# Antibody Fv variants against a Ruminococcus PqqD family protein

Target, a PqqD family protein from Ruminococcus (residues unprefixed): MKLNECFIPHQIDGQAVIVPVAGTEFHGLIQGNKTLSVIAECLTRDVTEEEIVDVLCERFDGDREVIRADVAAAITRLKEIGAIDE

Starting Fv (H: heavy, L: light, each numbered sequentially): VH: QVQLVQSGAEVKKPGASVKVSCKASGYTFTYYKIHWVRQAPGQGLEWMGYIDPRDGSTKYNEKFKGKATMTSDTSASTAYMELSSLRSDDTAVYYCARKEGNFFSGLLYWGQGTTVTVSS VL: DIVMTQSPSTLSASVGDRVTITCKASQSIDFDLAWYQQKPGKAPKLLISDATYLMSGVPSRFSGSGSGTEFTLTISSLQPDDFATYFCQQDYDDPWTFGQGTKLEIK

Structure prediction before any mutation:
Amino acid sequence: MKLNECFIPHQIDGQAVIVPVAGTEFHGLIQGNKTLSVIAECLTRDVTEEEIVDVLCERFDGDREVIRADVAAAITRLKEIGAIDE
Amino acid sequence: QVQLVQSGAEVKKPGASVKVSCKASGYTFTYYKIHWVRQAPGQGLEWMGYIDPRDGSTKYNEKFKGKATMTSDTSASTAYMELSSLRSDDTAVYYCARKEGNFFSGLLYWGQGTTVTVSS
Amino acid sequence: DIVMTQSPSTLSASVGDRVTITCKASQSIDFDLAWYQQKPGKAPKLLISDATYLMSGVPSRFSGSGSGTEFTLTISSLQPDDFATYFCQQDYDDPWTFGQGTKLEIK
């Protein structure tokens, strides 16, 4: 899976922002903490959910199963707005 | 489906204590904090704090330190909030709630609320 | 504590009206703002996460905007189901705080 070309990851003051390209149906911003920023960076390439979890577990302290659940929730939001290419 | 089911309404006299329960289902209980929110009659919402069921750690709004005690029982997937030395101004609806996940703002899942009435 | 101030406190409107509710933070909270709808006797319902993200199942007539210290909730065409009390809430810093609420009443 990867970010759809209609969505561009961006950082503003250390917060992640995913900005839709003009002409996409979704007109809002997707915003989040540094962890969402790392997820968005991973999604610039074709990756699996497990690979994203691996990256986060190396970058942040936390329980792997909690990180996996949070990654799944983030991916669900991104899929709901059409930001993920499978 | 994620659900938070709270214990029933309570009527107490000043000086008593009350313990409200919040039973969680539909997810792994230890993965997410349980937040408590108070609403006095005709008033707004107040964040009271949270418990992390993973390790039992708590964070309290300073306003409620010494009034509220938050605990959990991981084997029962249940969070508790005890209010001590009840006064008439502790009369409120008390909610438990959970975020969608740690990355995003807002409390997505809410219990139905528990009305605590303190009357002399 | 970060003080969240809503305006107006009460709003009377008719079905079909466009309404706007404002929430101001006493300091920057970046995008860490949620909007809730609450009907009498019910728990609050999360409408908008992170200032602008519309939650699943929430009608598209609801929208949020803003960052930093000033945020708005907009209902583009008011429906009968929308008469309720609305709260903003920050989770940027402890303690988490709510606005005092805006009661939206039928005219």

Every structure and effect here rests on a computer model's assessment of the interface, not on measurement.

## 1. H:F103N and H:F104Y

In CDR-H3, H:F103 sat against target residues T35, I39 and D70, and H:F104 against A74 and R77. Carrying both swaps, the binder formed a weaker predicted interaction than the start. No reliable pose emerged, though polar asparagine may have been a poor partner for I39.

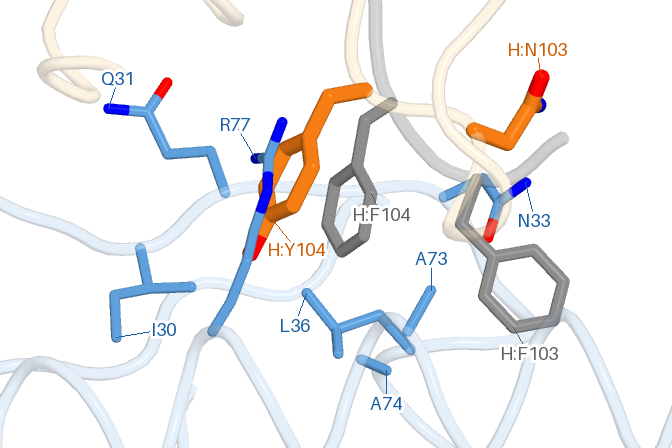
H:F103N and H:F104Y overlaid on the earlier pose near L36, A74 and R77, with old side chains gray, new ones orange and target residues blue. In every panel, a dashed line is a polar contact in that particular model; some don't hold up in repeat predictions, and the text doesn't count them.

## 2. H:Y31H and H:F104D

H:Y31 in CDR-H1 touched E65 and V66, while H:F104 covered A74 and R77. The pair was computed to be unfavorable for binding. The mutant could not be placed confidently, but aspartate probably could not replace the ring's nonpolar surface.

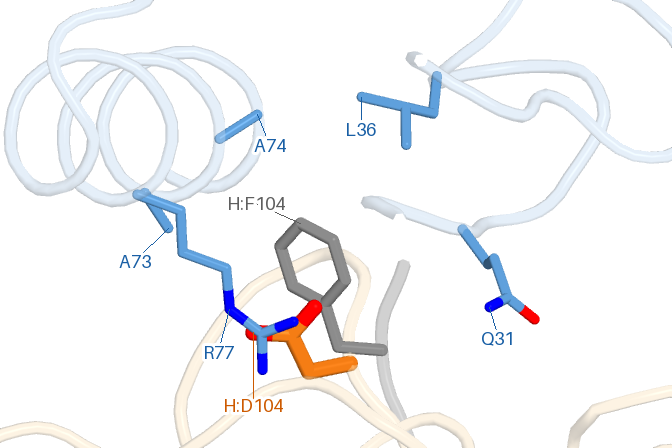
H:F104D overlaid on the earlier pose near L36, A74 and R77.

## 3. H:Y32M and H:E100Q

H:Y32 in CDR-H1 grazed A69 and D70, and H:E100 in CDR-H3 formed a salt bridge with R77. With these swaps installed, the Fv was predicted to be an inferior binder. Its pose was uncertain. Losing the charge facing R77 was a plausible cause, though methionine may have contributed.

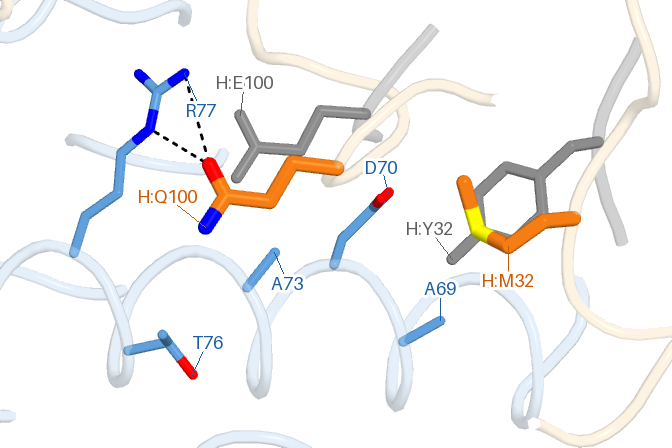
H:Y32M and H:E100Q beside A69, D70 and R77.

## 4. H:G101S and H:F103I

H:G101 only brushed D70, while H:F103 lay against T35, I39 and D70. As a variant of the start, this mutant was a far stronger predicted binder and became the current lead.

H:S101 lightly touched D70 and A73, and H:I103 met N33, T35 and D70. H:N102 gained a backbone hydrogen bond to N33, and H:F104 added contacts with Q31 and G32. The smaller hydrophobe may have let the loop settle closer, or serine may have restrained it; neither swap was tested alone.

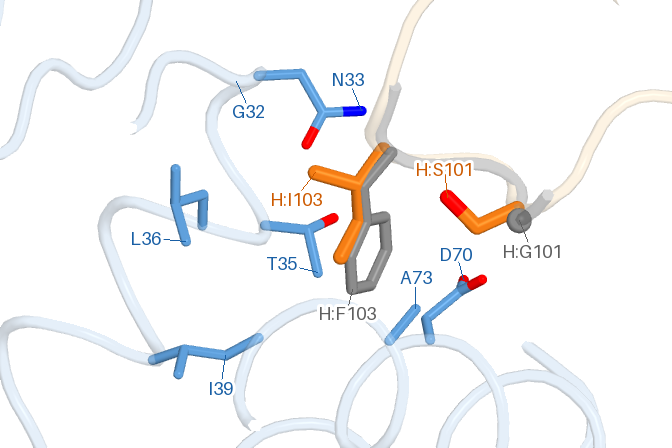
H:G101S and H:F103I beside N33, T35, D70 and A73.

## 5. H:E100R

This swap reversed the charge of H:E100, a salt-bridge partner of R77. Grafting it onto the current lead greatly loosened the modelled grip. No dependable pose was found, and repulsion between the two arginines was a likely reason.

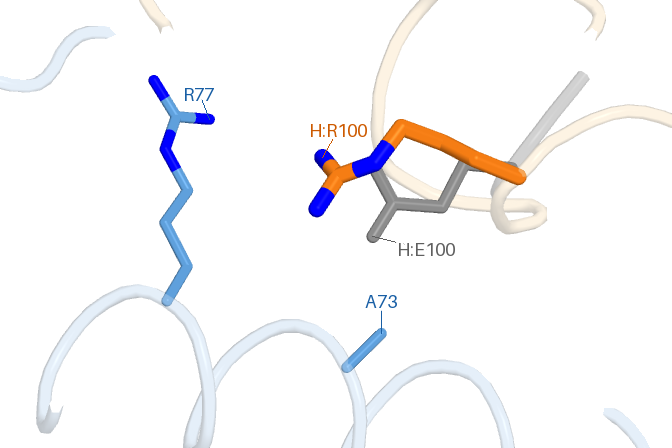
H:E100R beside A73 and R77.

## 6. H:Y31I and L:D50N

H:Y31 rested on E65 and V66. L:D50 in CDR-L2 had a salt bridge with R77, plus packing and a backbone hydrogen bond with Q31. Carrying both swaps, the binder formed a stronger predicted interaction and became the current lead.

H:I31 kept both neighbors, and L:N50 kept the Q31 contacts but lost the salt bridge. The contacts did not explain the gain, though they suggested that this bridge was dispensable.

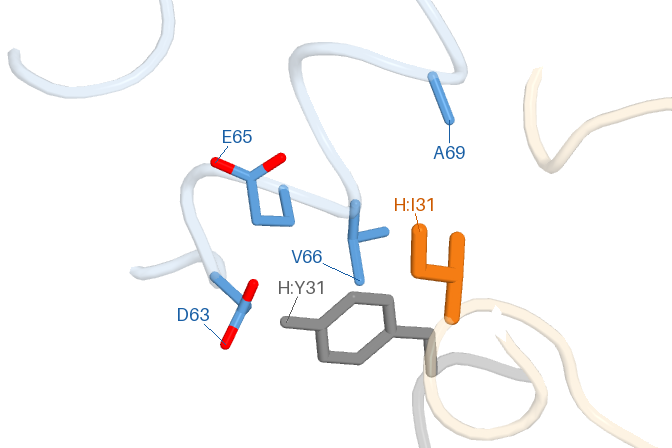
H:Y31I beside E65 and V66.

## 7. H:E100W and H:I103L

H:E100 paired with R77, and H:I103 touched T35 and D70. The combination was predicted to be highly unfavorable for binding. The pose was unresolved, but a bulky neutral ring could not have kept the salt bridge. Leucine's share of the loss was unknown.

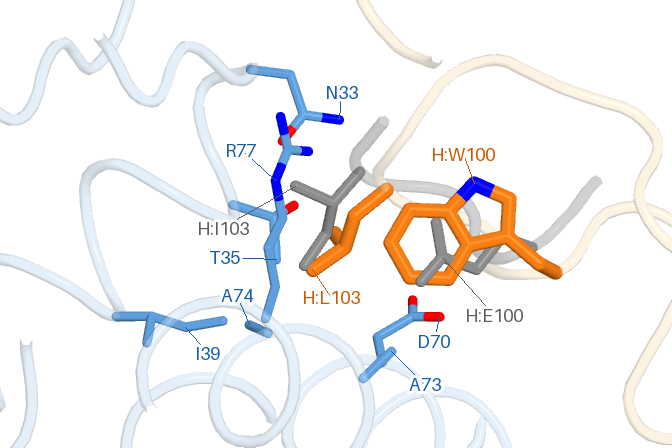
H:E100W and H:I103L beside T35, D70 and R77.

## 8. H:F104E

H:F104 spanned Q31 and G32 on a target strand and A74 and R77 on a helix. With glutamate installed, the Fv was expected to be a far inferior binder. It had no trustworthy pose. This lone swap suggested that the site needed broad nonpolar packing more than another acid near R77.

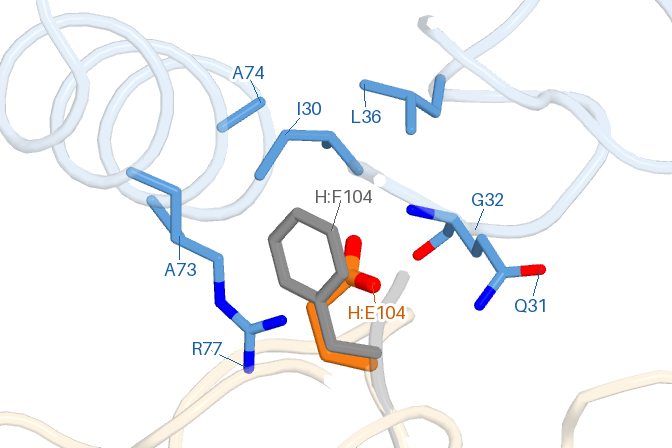
H:F104E overlaid on the earlier pose near Q31, G32, A74 and R77.

## 9. H:F104S and L:F31L

H:F104 covered Q31, G32, A74 and R77, and L:F31 in CDR-L1 leaned on Q31. As a variant of the current lead, this mutant was a much weaker predicted binder.

L:L31 still reached Q31, but H:S104 merely skimmed R77. H:N102 lost its backbone bond to N33, and L:N50 lost its Q31 contacts. New light-chain hydrogen bonds to Q15, L29 and R77 apparently could not offset the missing ring.

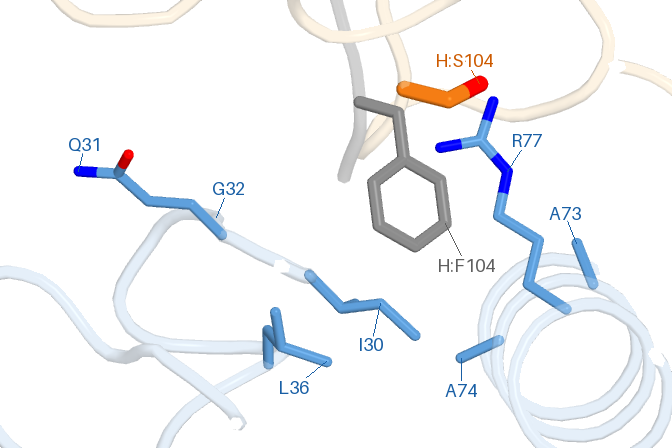
H:F104S beside Q31, G32, A74 and R77.

## 10. H:I31Y and H:E100Y

H:I31 touched E65 and V66, and H:E100 bridged to R77. Grafting both tyrosines onto the current lead sharply loosened its predicted grip. H:Y31 kept the same neighbors, whereas H:Y100 lay against A73 without a salt bridge, and L:N50 lost its backbone bond to Q31. The missing charge was probably the larger problem.

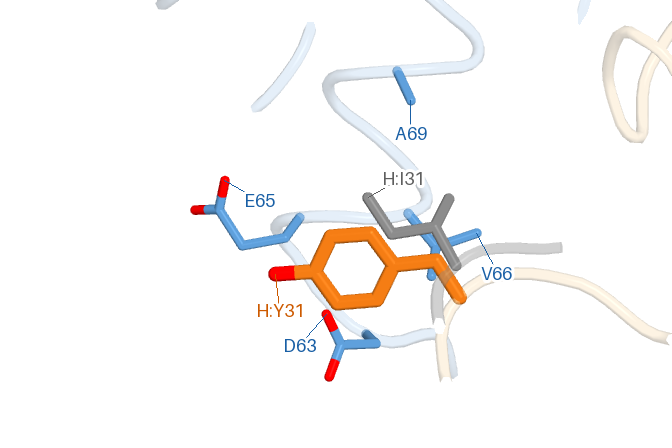
H:I31Y beside E65 and V66.

## 11. H:S101R and L:D32H

H:S101 made glancing contact with D70 and A73, and L:D32 in CDR-L1 hydrogen-bonded to Q15. Carrying these swaps, the binder formed a far weaker computed interaction than the current lead. With no reliable pose, the cause stayed open: arginine may have crowded the helix, or histidine may have broken the Q15 bond.

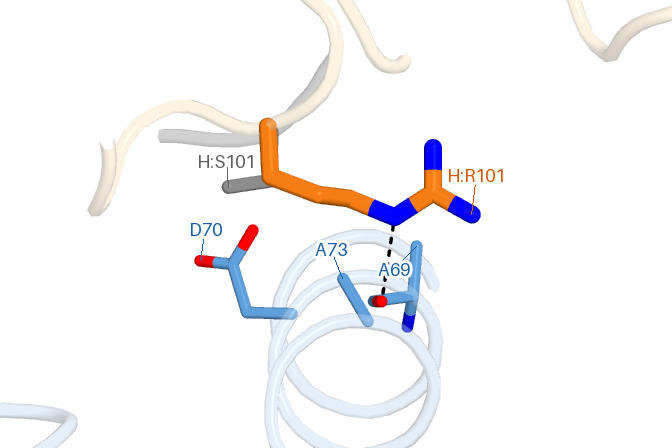
H:S101R beside A69, D70 and A73.

## 12. H:I31V and H:F104Q

H:I31 sat on E65 and V66, and H:F104 on Q31, G32, A74 and R77. The pair was strongly unfavorable for predicted binding.

H:V31 kept both contacts, but H:Q104 retained only R77. L:N50 lost its backbone bond to Q31, and L:Y53 left I30. Contacts gained elsewhere with D70, N33 and L29 seemingly could not make up for the lost aromatic packing.

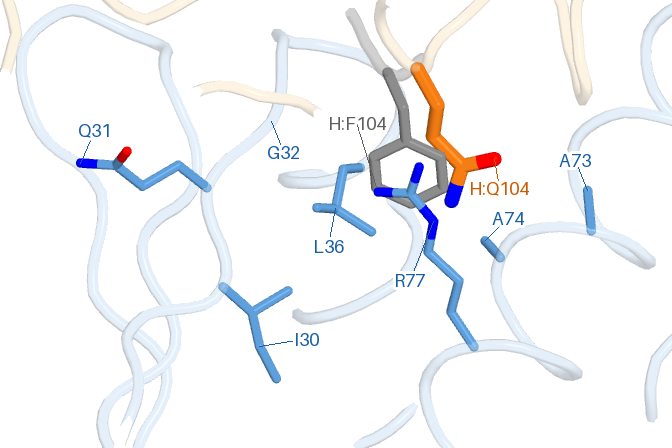
H:F104Q beside Q31, G32, A74 and R77.

## 13. H:Y32H

In the current lead, H:Y32 rested against A69. With histidine installed, the Fv was predicted to be a superior binder and took over as the current lead.

H:H32 hardly reached A69, H:S101 now packed against D70, and H:I31 let go of V66. The smaller ring may have helped CDR-H3 seat itself. Size might not be the whole story, since methionine had appeared here in a losing mutant, albeit alongside H:E100Q.

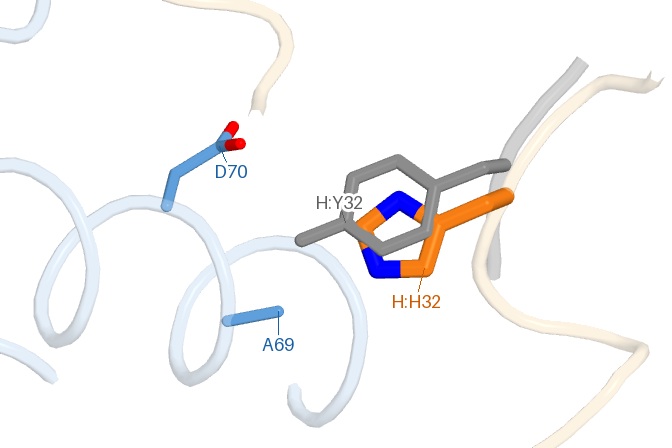
H:Y32H beside A69 and D70.

## 14. H:F104Y and L:F31Y

H:F104 now touched L36, A74 and R77, and L:F31 touched Q15, Q31 and G32. Grafting both swaps onto the current lead loosened its modelled grip.

H:Y104 traded L36 for Q31 and G32, L:Y31 kept only Q31, and L:N50 lost its backbone bond to Q31. The added hydroxyls may have disturbed a snug fit, though neither could be blamed individually.

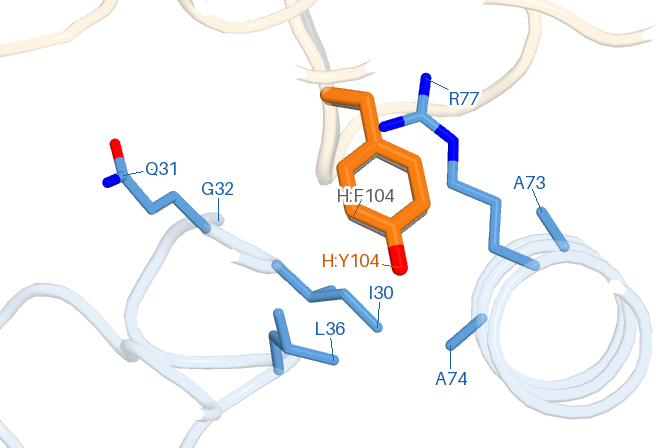
H:F104Y beside Q31, G32, L36, A74 and R77.

## 15. H:I31L and H:E100L

H:I31 contacted E65, while H:E100 touched A73 and paired with R77. As a variant of the current lead, this mutant was a far weaker predicted binder. H:L31 reached E65 and V66, but H:L100 only grazed R77, and the L:N50 backbone bond to Q31 disappeared. Losing the salt bridge again looked like the main cause.

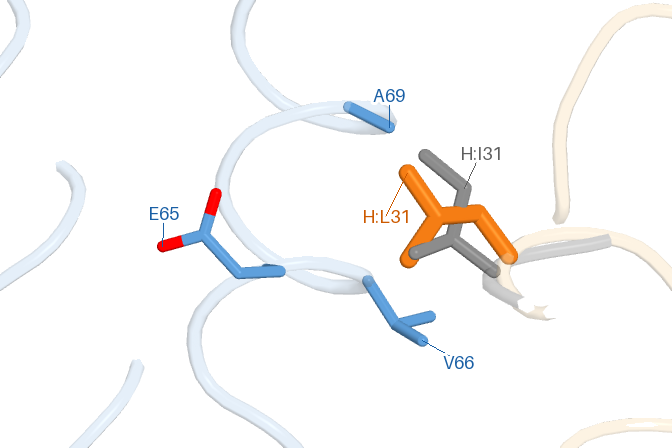
H:I31L beside E65, V66 and A69.

## The best design and what the predictions favor

Mutant 13 ranked best, far above the start, with a confidently predicted interface. It carried H:Y31I, H:Y32H, H:G101S, H:F103I and L:D50N.

Final Fv: VH: QVQLVQSGAEVKKPGASVKVSCKASGYTFTIHKIHWVRQAPGQGLEWMGYIDPRDGSTKYNEKFKGKATMTSDTSASTAYMELSSLRSDDTAVYYCARKESNIFSGLLYWGQGTTVTVSS VL: DIVMTQSPSTLSASVGDRVTITCKASQSIDFDLAWYQQKPGKAPKLLISNATYLMSGVPSRFSGSGSGTEFTLTISSLQPDDFATYFCQQDYDDPWTFGQGTKLEIK

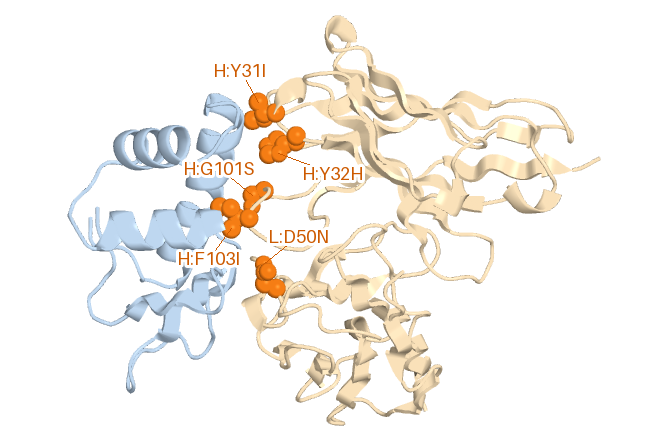
The final complex, with the target pale blue, the binder pale orange and side chains differing from the start as orange spheres.

The predictions favor an interface built around CDR-H3, with glutamate at H:100 pairing with R77 and phenylalanine at H:104 covering L36, A74 and R77. Every mutant that replaced either fared worse. Between them, they favor a small serine at H:101 together with a branched, nonpolar isoleucine at H:103. Both met D70, while the unvaried H:N102 hydrogen-bonded to N33 and D70.

Around that core, the predictions favor histidine over tyrosine at H:32, and isoleucine at H:31 paired with neutral asparagine at L:50. L:F31, L:N50 and L:T52 held the target strand at Q31. They argue against removing or reversing the charge at H:100, putting small, polar or acidic side chains at H:104 and, less certainly, adding bulk at H:101.